Notebook: nanobody designs against a GNAT-family acetyltransferase from Piscirickettsia salmonis

A tryptophan near the end of the target chain dominates this site: a broad, greasy aromatic surface on a helix, with leucines, a lysine and a serine close by. The target is a GNAT-family acetyltransferase (the sequence may be one domain of it), and proteins of this family typically move an acetyl group from acetyl-CoA onto another molecule. The binder is a nanobody, a single antibody domain that makes contact mainly through three variable loops, CDR1, CDR2 and CDR3.

Target sequence: MAYRIEKLKRSHDRKRFDCGVDRVNQYLQKVARQQNDDSESGTIVYCLVDDSQPKTILGFFSLHSTRESLNPVLKKASTKAVGCLLVGWLGVDKDAQSMGIGKVLIHDIFIKFIDYDQMFAAIILDAITDDDRLIKFYKRMGFRTLTDNRYFVTLKTVWATLSEND

Starting binder sequence: QVQLQESGGGSVQAGGSLTLSCAASGYTDNIIFTGWFRQAPGKENEGVAAIIKKNGSATYADSVKGRFTISRDNAKDTVYLRMNSLKPEDTAIYYCASFVRSGYYVSYRKYWGQGTQVTVSS

Residues are numbered sequentially along each chain shown. The tryptophan is Trp159, and its helix also carries Leu155, Lys156 and Ser163. A second helical stretch offers His107, Asp108, Ile111, Ile114 and Asp115. Asp117 and Gln118 sit in a loop, while Tyr3, Arg4 and Ile5 lie on a strand. The site is therefore a greasy center with a polar, partly charged rim.

No binding has been tested in the laboratory: the structures and the outcomes below all come from computation. Each design is compared with the parent sequence, meaning the best design so far. At the outset that is the starting binder, for which the model finds no trustworthy placement on the target.

1. The first design carries Asn55→Ser in CDR2 and Val106→Pro in CDR3. It scores above the parent sequence, and both substitutions are carried forward. With no reliable earlier pose, there are no old contacts to compare. In the new model Ser55 rests against the target's Asp117, while Pro106 has no lasting contact. A small polar serine suits an acidic neighbor, but the contacts don't show which substitution matters.

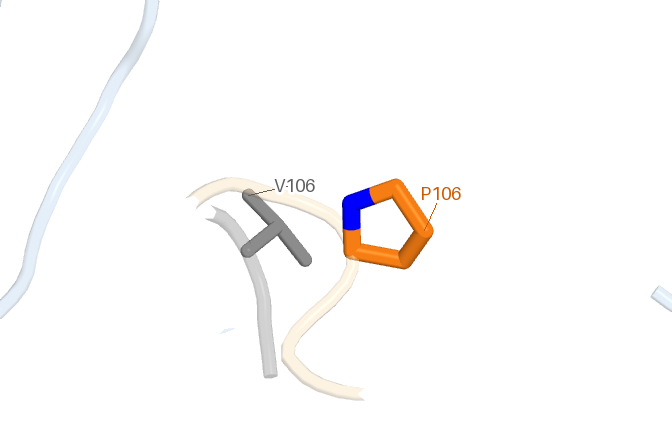
Val106→Pro in CDR3, old side chain gray and new one orange, with the old binder laid onto the new pose and no target residue close enough to be drawn. Here and below, any dashes link polar atoms that lie close in one sampled model; the text follows the consensus of the predictions, so the two can differ.

2. Two CDR2 substitutions come next, Ser57→Gln and Thr59→Ser. The design scores below the parent sequence, which stays as it is. Ser57 hydrogen-bonds to the target's Gln118 and lies against it; Gln57 keeps the bond but leans on Leu155 instead. Thr59 packs against Trp159, a contact that nearly vanishes with serine. Serine lacks threonine's methyl group, so lost greasy contact is a plausible part of the drop.

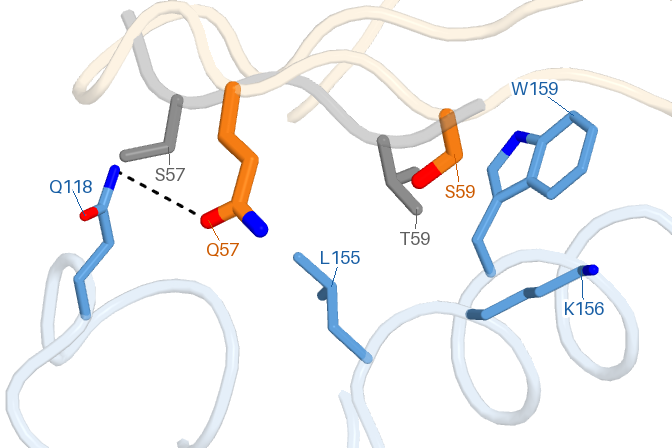
Ser57→Gln and Thr59→Ser beside the target's Gln118, Leu155, Lys156 and Trp159.

3. Here Phe33→Met in CDR1 is paired with Ser107→Pro in CDR3. The result is level with the parent sequence, and neither change is kept. Phe33 touches Ile114, Trp159 and Leu162; Met33 keeps the first two and loses Leu162. Ser107 has a hydrogen bond to Asp108, which Pro107 replaces with packing on His107, Asp108 and Ile111. Ser55 also gains contact with Gln118. The gains and losses may roughly cancel.

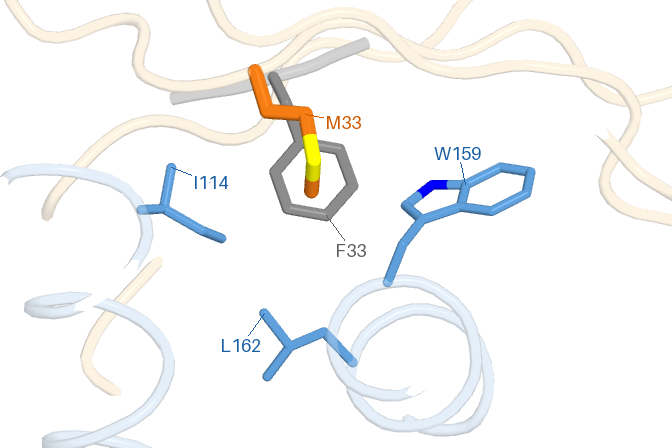
Phe33→Met in CDR1 near the target's Ile114, Trp159 and Leu162.

4. Phe33→Ile in CDR1 joins Tyr105→Pro in CDR3. This design scores above the parent sequence, and both substitutions are carried forward. Ile33 still packs on Ile114 and Trp159 but gives up Leu162. Tyr105 loses a backbone-to-backbone hydrogen bond with Tyr3 and its packing on Tyr3 and Val104; Pro105 rests on Arg4. Elsewhere, the backbone of Trp36 gains a hydrogen bond to Trp159, and Thr59 trades Trp159 for Lys156, bonding to its backbone. Proline is rigid, which may steady the loop, but the two effects cannot be separated.

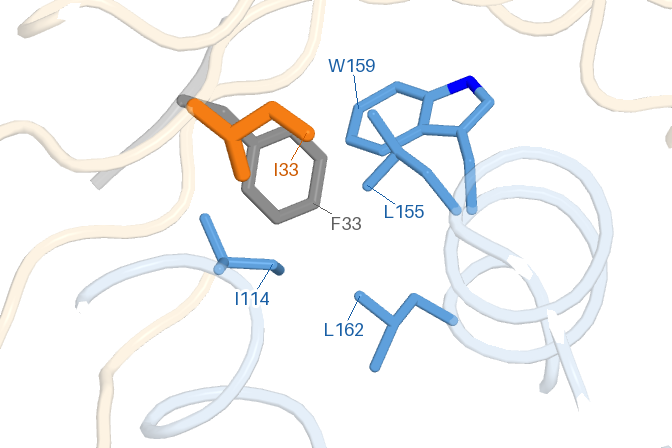
Phe33→Ile in CDR1 near the target's Ile114, Leu155, Trp159 and Leu162.

5. Ile33→Tyr in CDR1 and Ala50→Leu in CDR2 are made together. The design scores far below the parent sequence, which is retained. The whole binder shifts in the model. Ile33 sits on Ile114 and Trp159, whereas Tyr33 meets Ile111 and Leu162. Leu50 keeps Ala50's contact with Trp159 and adds Ile114. Ser55 and Ser57 gain hydrogen bonds to Asp115, but Phe37 loses Trp159. Both new side chains are larger, so crowding around the tryptophan is a reasonable inference.

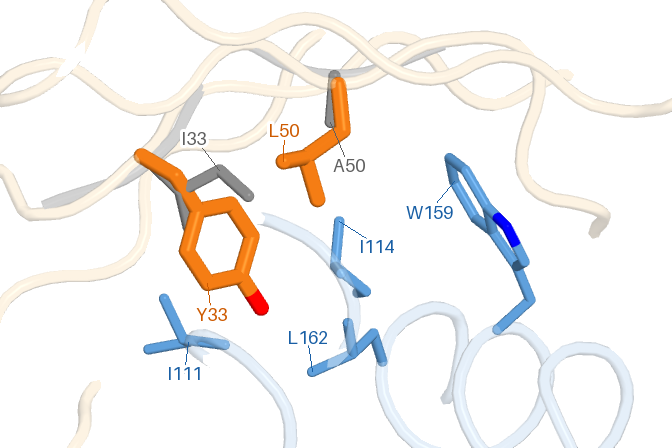
Ile33→Tyr and Ala50→Leu, with the old binder laid onto the new pose, near the target's Ile111, Ile114, Trp159 and Leu162.

6. This design has Thr34→Lys in CDR1 and Phe99→Tyr in CDR3. It scores far below the parent sequence, so neither is adopted. Before the change, Thr34 only grazes Trp159, while Phe99 packs on Trp159 and Leu162. Afterward the model no longer places the binder reliably, so there are no new contacts to read. Lysine brings a charge and tyrosine a hydroxyl to a greasy area, and either could be costly.

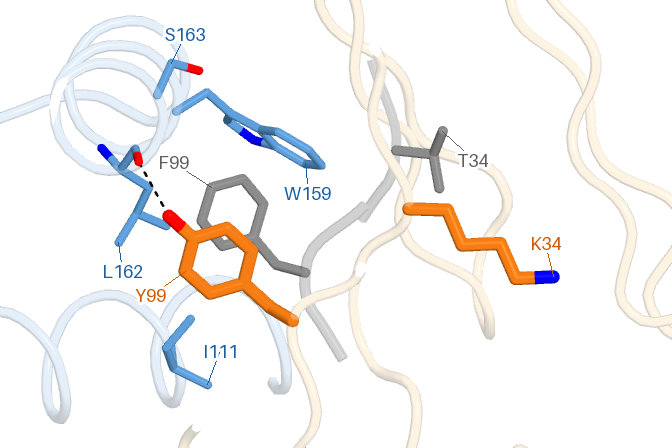
Phe99→Tyr and Thr34→Lys near the target's Ile111, Trp159, Leu162 and Ser163.

7. Phe99→Ile and Ser107→Pro, both in CDR3, are combined. The design scores above the parent sequence and replaces it. Ile99 holds on to Leu162 but not Trp159. At position 107, the hydrogen bond to Asp108 gives way to proline packing on His107, Asp108 and Ile111. Several contacts elsewhere disappear, including Ile33 on Ile114 and the bond from Thr59 to the backbone of Lys156. Broader packing by Pro107 may help, though the contacts alone don't account for the gain.

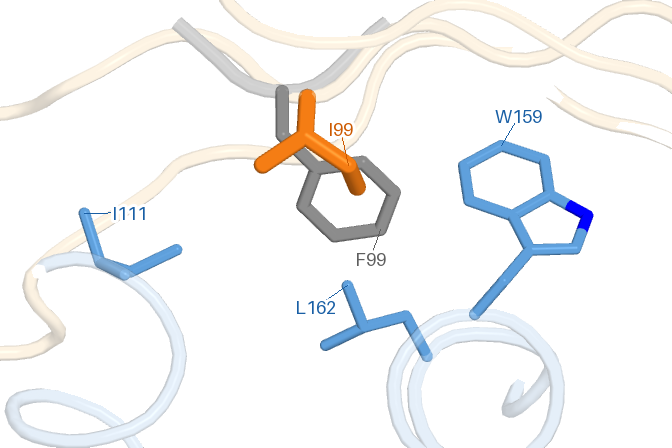
Phe99→Ile in CDR3 near the target's Ile111, Trp159 and Leu162.

8. The pair is Ile33→Phe in CDR1 and Ser57→Thr in CDR2. It scores far below the parent sequence, which remains in place. Phe33 touches Leu162 as well as Trp159. Ser57, however, hydrogen-bonds to Asp117 and Gln118, and Thr57 only brushes them. Thr59 moves from Leu155 and Lys156 to Trp159, and Lys110 loses its salt bridge with Asp166. Threonine still has a hydroxyl, so added bulk is the likelier problem, at one position or both.

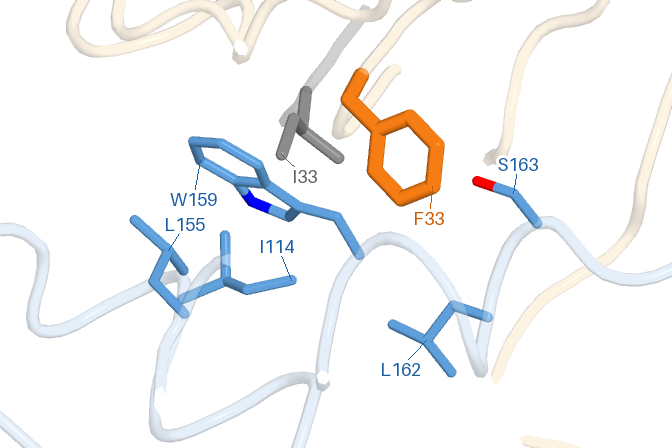
Ile33→Phe in CDR1 near the target's Ile114, Leu155, Trp159, Leu162 and Ser163.

9. Thr34→Asn in CDR1 is tried with Pro107→Leu in CDR3. The design scores below the parent sequence, and nothing is carried forward. Asn34 grazes Trp159 just as Thr34 does. Pro107 packs on His107, Asp108 and Ile111; Leu107 keeps only Asp108 and adds Ile5. Pro105 loses Arg4 and Val104, although Trp112 gains a hydrogen bond to the backbone of Ser163. Leucine is greasy but more flexible than proline, which may loosen this part of CDR3.

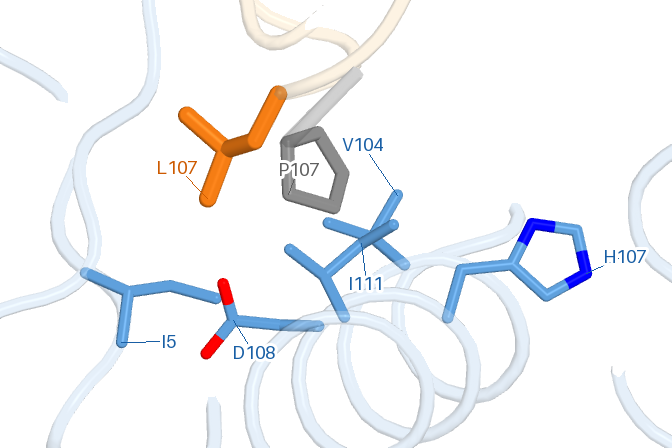
Pro107→Leu in CDR3 near the target's Ile5, Val104, His107, Asp108 and Ile111.

10. Ile52→Lys in CDR2 and Lys110→Phe in CDR3 go in together. The score is level with the parent sequence, which is left unchanged. Lys52 keeps Ile114 and Leu155, loses Asp117, and bonds to the backbone of Phe113 and Tyr116. Lys110 gives up a bond to the backbone of Glu164 and a salt bridge with Asp166; Phe110 packs on Trp159, Leu162, Ser163 and Asp166. Ser55 and Ser57 lose hydrogen bonds to Asp117 and Gln118. New packing may be paying for lost polar contacts.

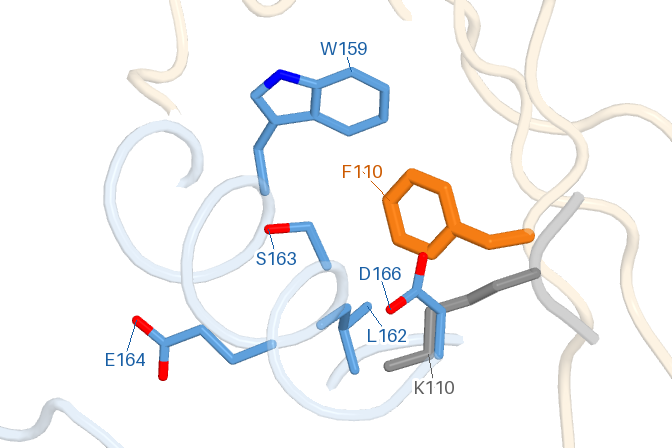
Lys110→Phe in CDR3 near the target's Trp159, Leu162, Ser163, Glu164 and Asp166.

11. Four substitutions arrive at once: Ile33→Val in CDR1, Thr59→Ser in CDR2, and Pro105→Lys and Tyr108→Leu in CDR3. The design scores far below the parent sequence and is set aside. Val33 and Ser59 hold their old contacts, and Val33 adds Ile114. Pro105 leaves Tyr3, Arg4 and Val104, with Lys105 touching only Ala2. Leu108 keeps the packing on His107, Ile111 and Leu162 but loses the hydrogen bond to His107. A positive lysine near the target's positive Arg4 is a likely liability, though not an isolated one.

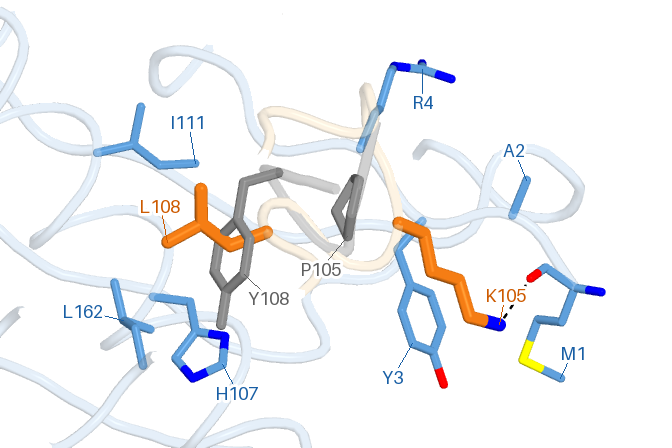
Tyr108→Leu and Pro105→Lys near the target's Met1, Ala2, Tyr3, Arg4, His107, Ile111 and Leu162.

12. In CDR3, Ile99→Val is combined with Lys110→Val. The design matches the parent sequence, and neither substitution is kept. Val99 touches Trp159 as well as Leu162. Lys110 loses its bond to the backbone of Glu164 and its salt bridge with Asp166, while Val110 makes only faint contact. Tyr108 gains a hydrogen bond to the backbone of Leu162. The lysine's charge pairing, at the edge of the site, may add little to the predicted binding.

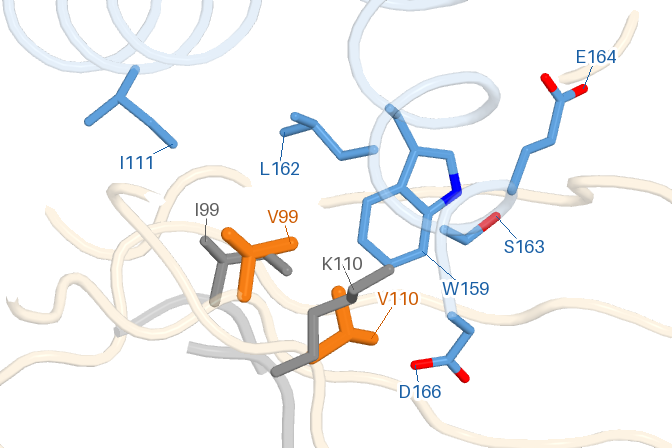
Lys110→Val and Ile99→Val near the target's Ile111, Trp159, Leu162, Ser163, Glu164 and Asp166.

13. This design combines Gly35→Asn in CDR1, Ser57→His in CDR2, and Pro107→Gly and Tyr108→Trp in CDR3. It scores far below the parent sequence, which stands. The model loses its reliable placement, so the new side chains have no contacts to report. In the parent, Gly35 barely meets Trp159, Ser57 bonds to Asp117 and Gln118, Pro107 packs on His107, Asp108 and Ile111, and Tyr108 both packs on and bonds to His107. Glycine has no side chain to replace proline's packing, but any of the four could contribute.

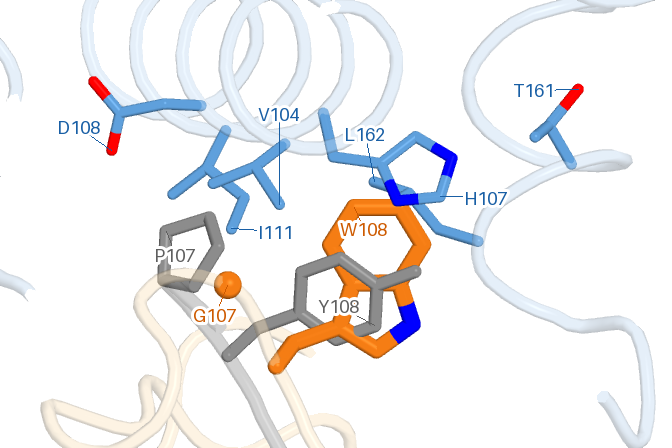
Tyr108→Trp and Pro107→Gly near the target's Val104, His107, Asp108, Ile111, Thr161 and Leu162.

14. Asn30→Ser in CDR1 accompanies Ser102→Ile, Tyr108→Phe and Lys110→Val in CDR3. The design scores above the parent sequence, and all four substitutions are carried forward. Positions 30 and 102 have no lasting target contact before or after. Phe108 drops the hydrogen bond to His107 but still packs on His107, Ile111 and Leu162. Val110 swaps Lys110's polar contacts for packing on Ser163. The aromatic ring at 108 may matter more than its hydroxyl, but no single change can claim the gain.

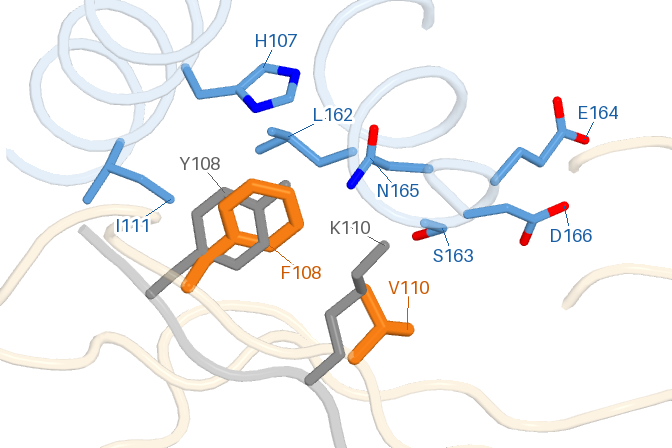
Tyr108→Phe and Lys110→Val near the target's His107, Ile111, Leu162, Ser163, Glu164, Asn165 and Asp166.

15. Ile33→Phe in CDR1 returns, now with Ser57→Asn in CDR2. The design scores below the parent sequence, which is unchanged. Phe33 packs on Ile114, Leu155 and Trp159, where Ile33 meets only Trp159. Asn57 exchanges the contacts with Gln118 for a hydrogen bond to Asp117, and Thr59 loses Leu155. More contact at 33 brings no benefit here; the larger ring may be displacing its neighbor.

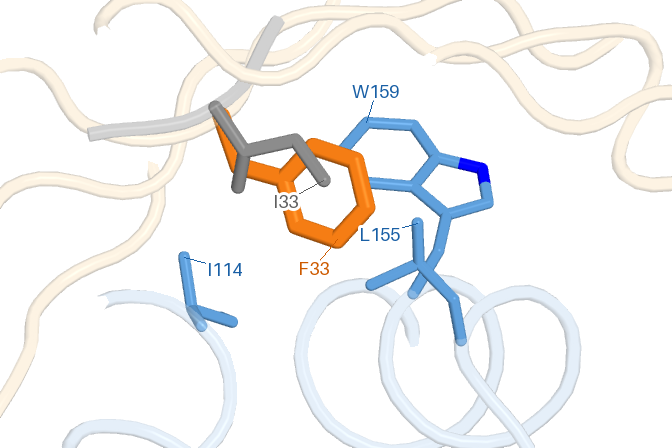
Ile33→Phe in CDR1 near the target's Ile114, Leu155 and Trp159.

16. Ser57→Ala in CDR2 and Ile99→Leu in CDR3 make up this design. It scores below the parent sequence, so both are dropped. Ala57 still rests on Gln118 but has no hydroxyl with which to bond to it. Leu99 touches the same Trp159 and Leu162 as Ile99. The lost hydrogen bond is the visible difference and may explain part of the drop, though a subtler effect of leucine's shape is not excluded.

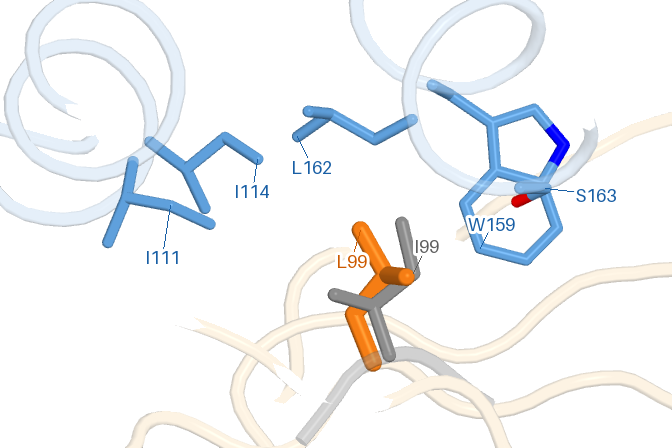
Ile99→Leu in CDR3 near the target's Ile111, Ile114, Trp159, Leu162 and Ser163.

17. Ile33→Phe in CDR1 is paired with Ile99→Val in CDR3. The design scores far below the parent sequence, which is kept. Phe33 adds Ile114 and Leu162 to Trp159, but the smaller Val99 loses Trp159 and keeps only Leu162. Thr59 loses Leu155, and Ala97 loses Trp159. One bulkier and one slimmer side chain may upset the fit around the tryptophan; the shares of the two are unresolved.

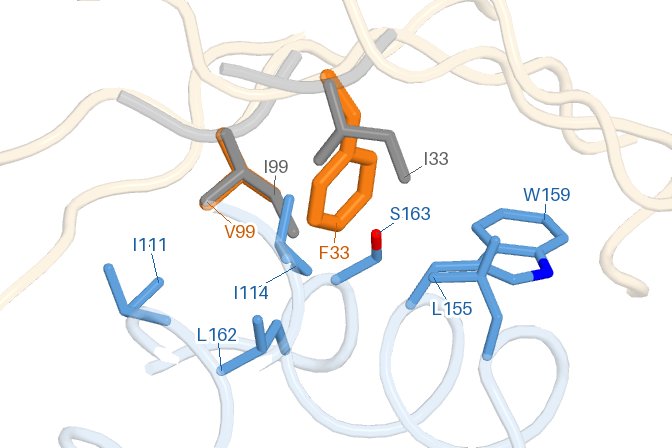
Ile33→Phe and Ile99→Val near the target's Ile111, Ile114, Leu155, Trp159, Leu162 and Ser163.

The best design overall is the one from paragraph 14, which scores far above the starting binder and has a confidently modelled interface.

Final binder sequence: QVQLQESGGGSVQAGGSLTLSCAASGYTDSIIITGWFRQAPGKENEGVAAIIKKSGSATYADSVKGRFTISRDNAKDTVYLRMNSLKPEDTAIYYCASIVRIGYPPPFRVYWGQGTQVTVSS

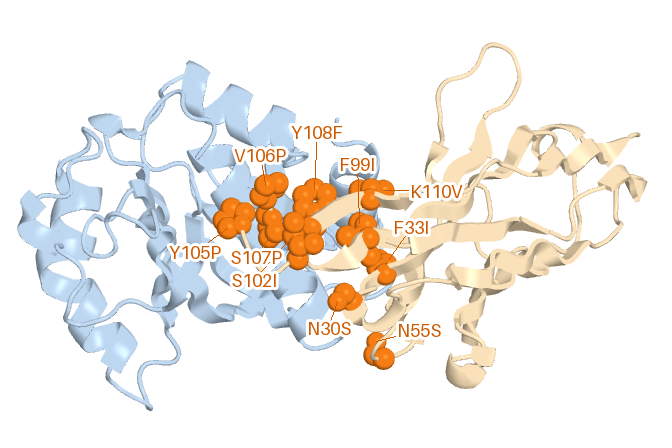
The whole final complex, with the target pale blue, the binder pale orange, and the side chains that differ from the start shown as orange spheres.

What this target wants, as far as the predictions go, is a compact greasy center around Trp159 with small polar contacts at its rim. Binder position 33 favors isoleucine: phenylalanine scores below it in all three returns, always alongside another change. Alanine at 50 also meets Trp159, and its one replacement, leucine, fares badly in a pair. Position 99 favors a greasy, branched side chain. Isoleucine is the safest choice, valine gives mixed results, and tyrosine coincides with a lost pose.

Along the other side of the site, the predictions favor proline at 105, against Tyr3, Arg4, Ile5 and Val104, and at 107, against His107, Asp108 and Ile111. Lysine at 105 and leucine or glycine at 107 all appear in lower-scoring combinations. An aromatic ring suits 108, where phenylalanine packs on His107, Ile111 and Leu162; tryptophan and leucine appear only in designs that fall far behind. Position 110 tolerates lysine, phenylalanine or valine.

At the rim, serine at 57 is favored for its hydrogen bond to Gln118, since all five replacements score lower, though never alone. Threonine at 59 is preferred to serine, with the same caution. Ser55 bonds to Asp117, while Arg101 and Asp62 form salt bridges with Asp115 and Lys156; the two charged residues are never varied, so their value is unproven. Above all, the predictions warn against extra bulk at 33 or 50, and against a positive charge at 34 or beside Arg4.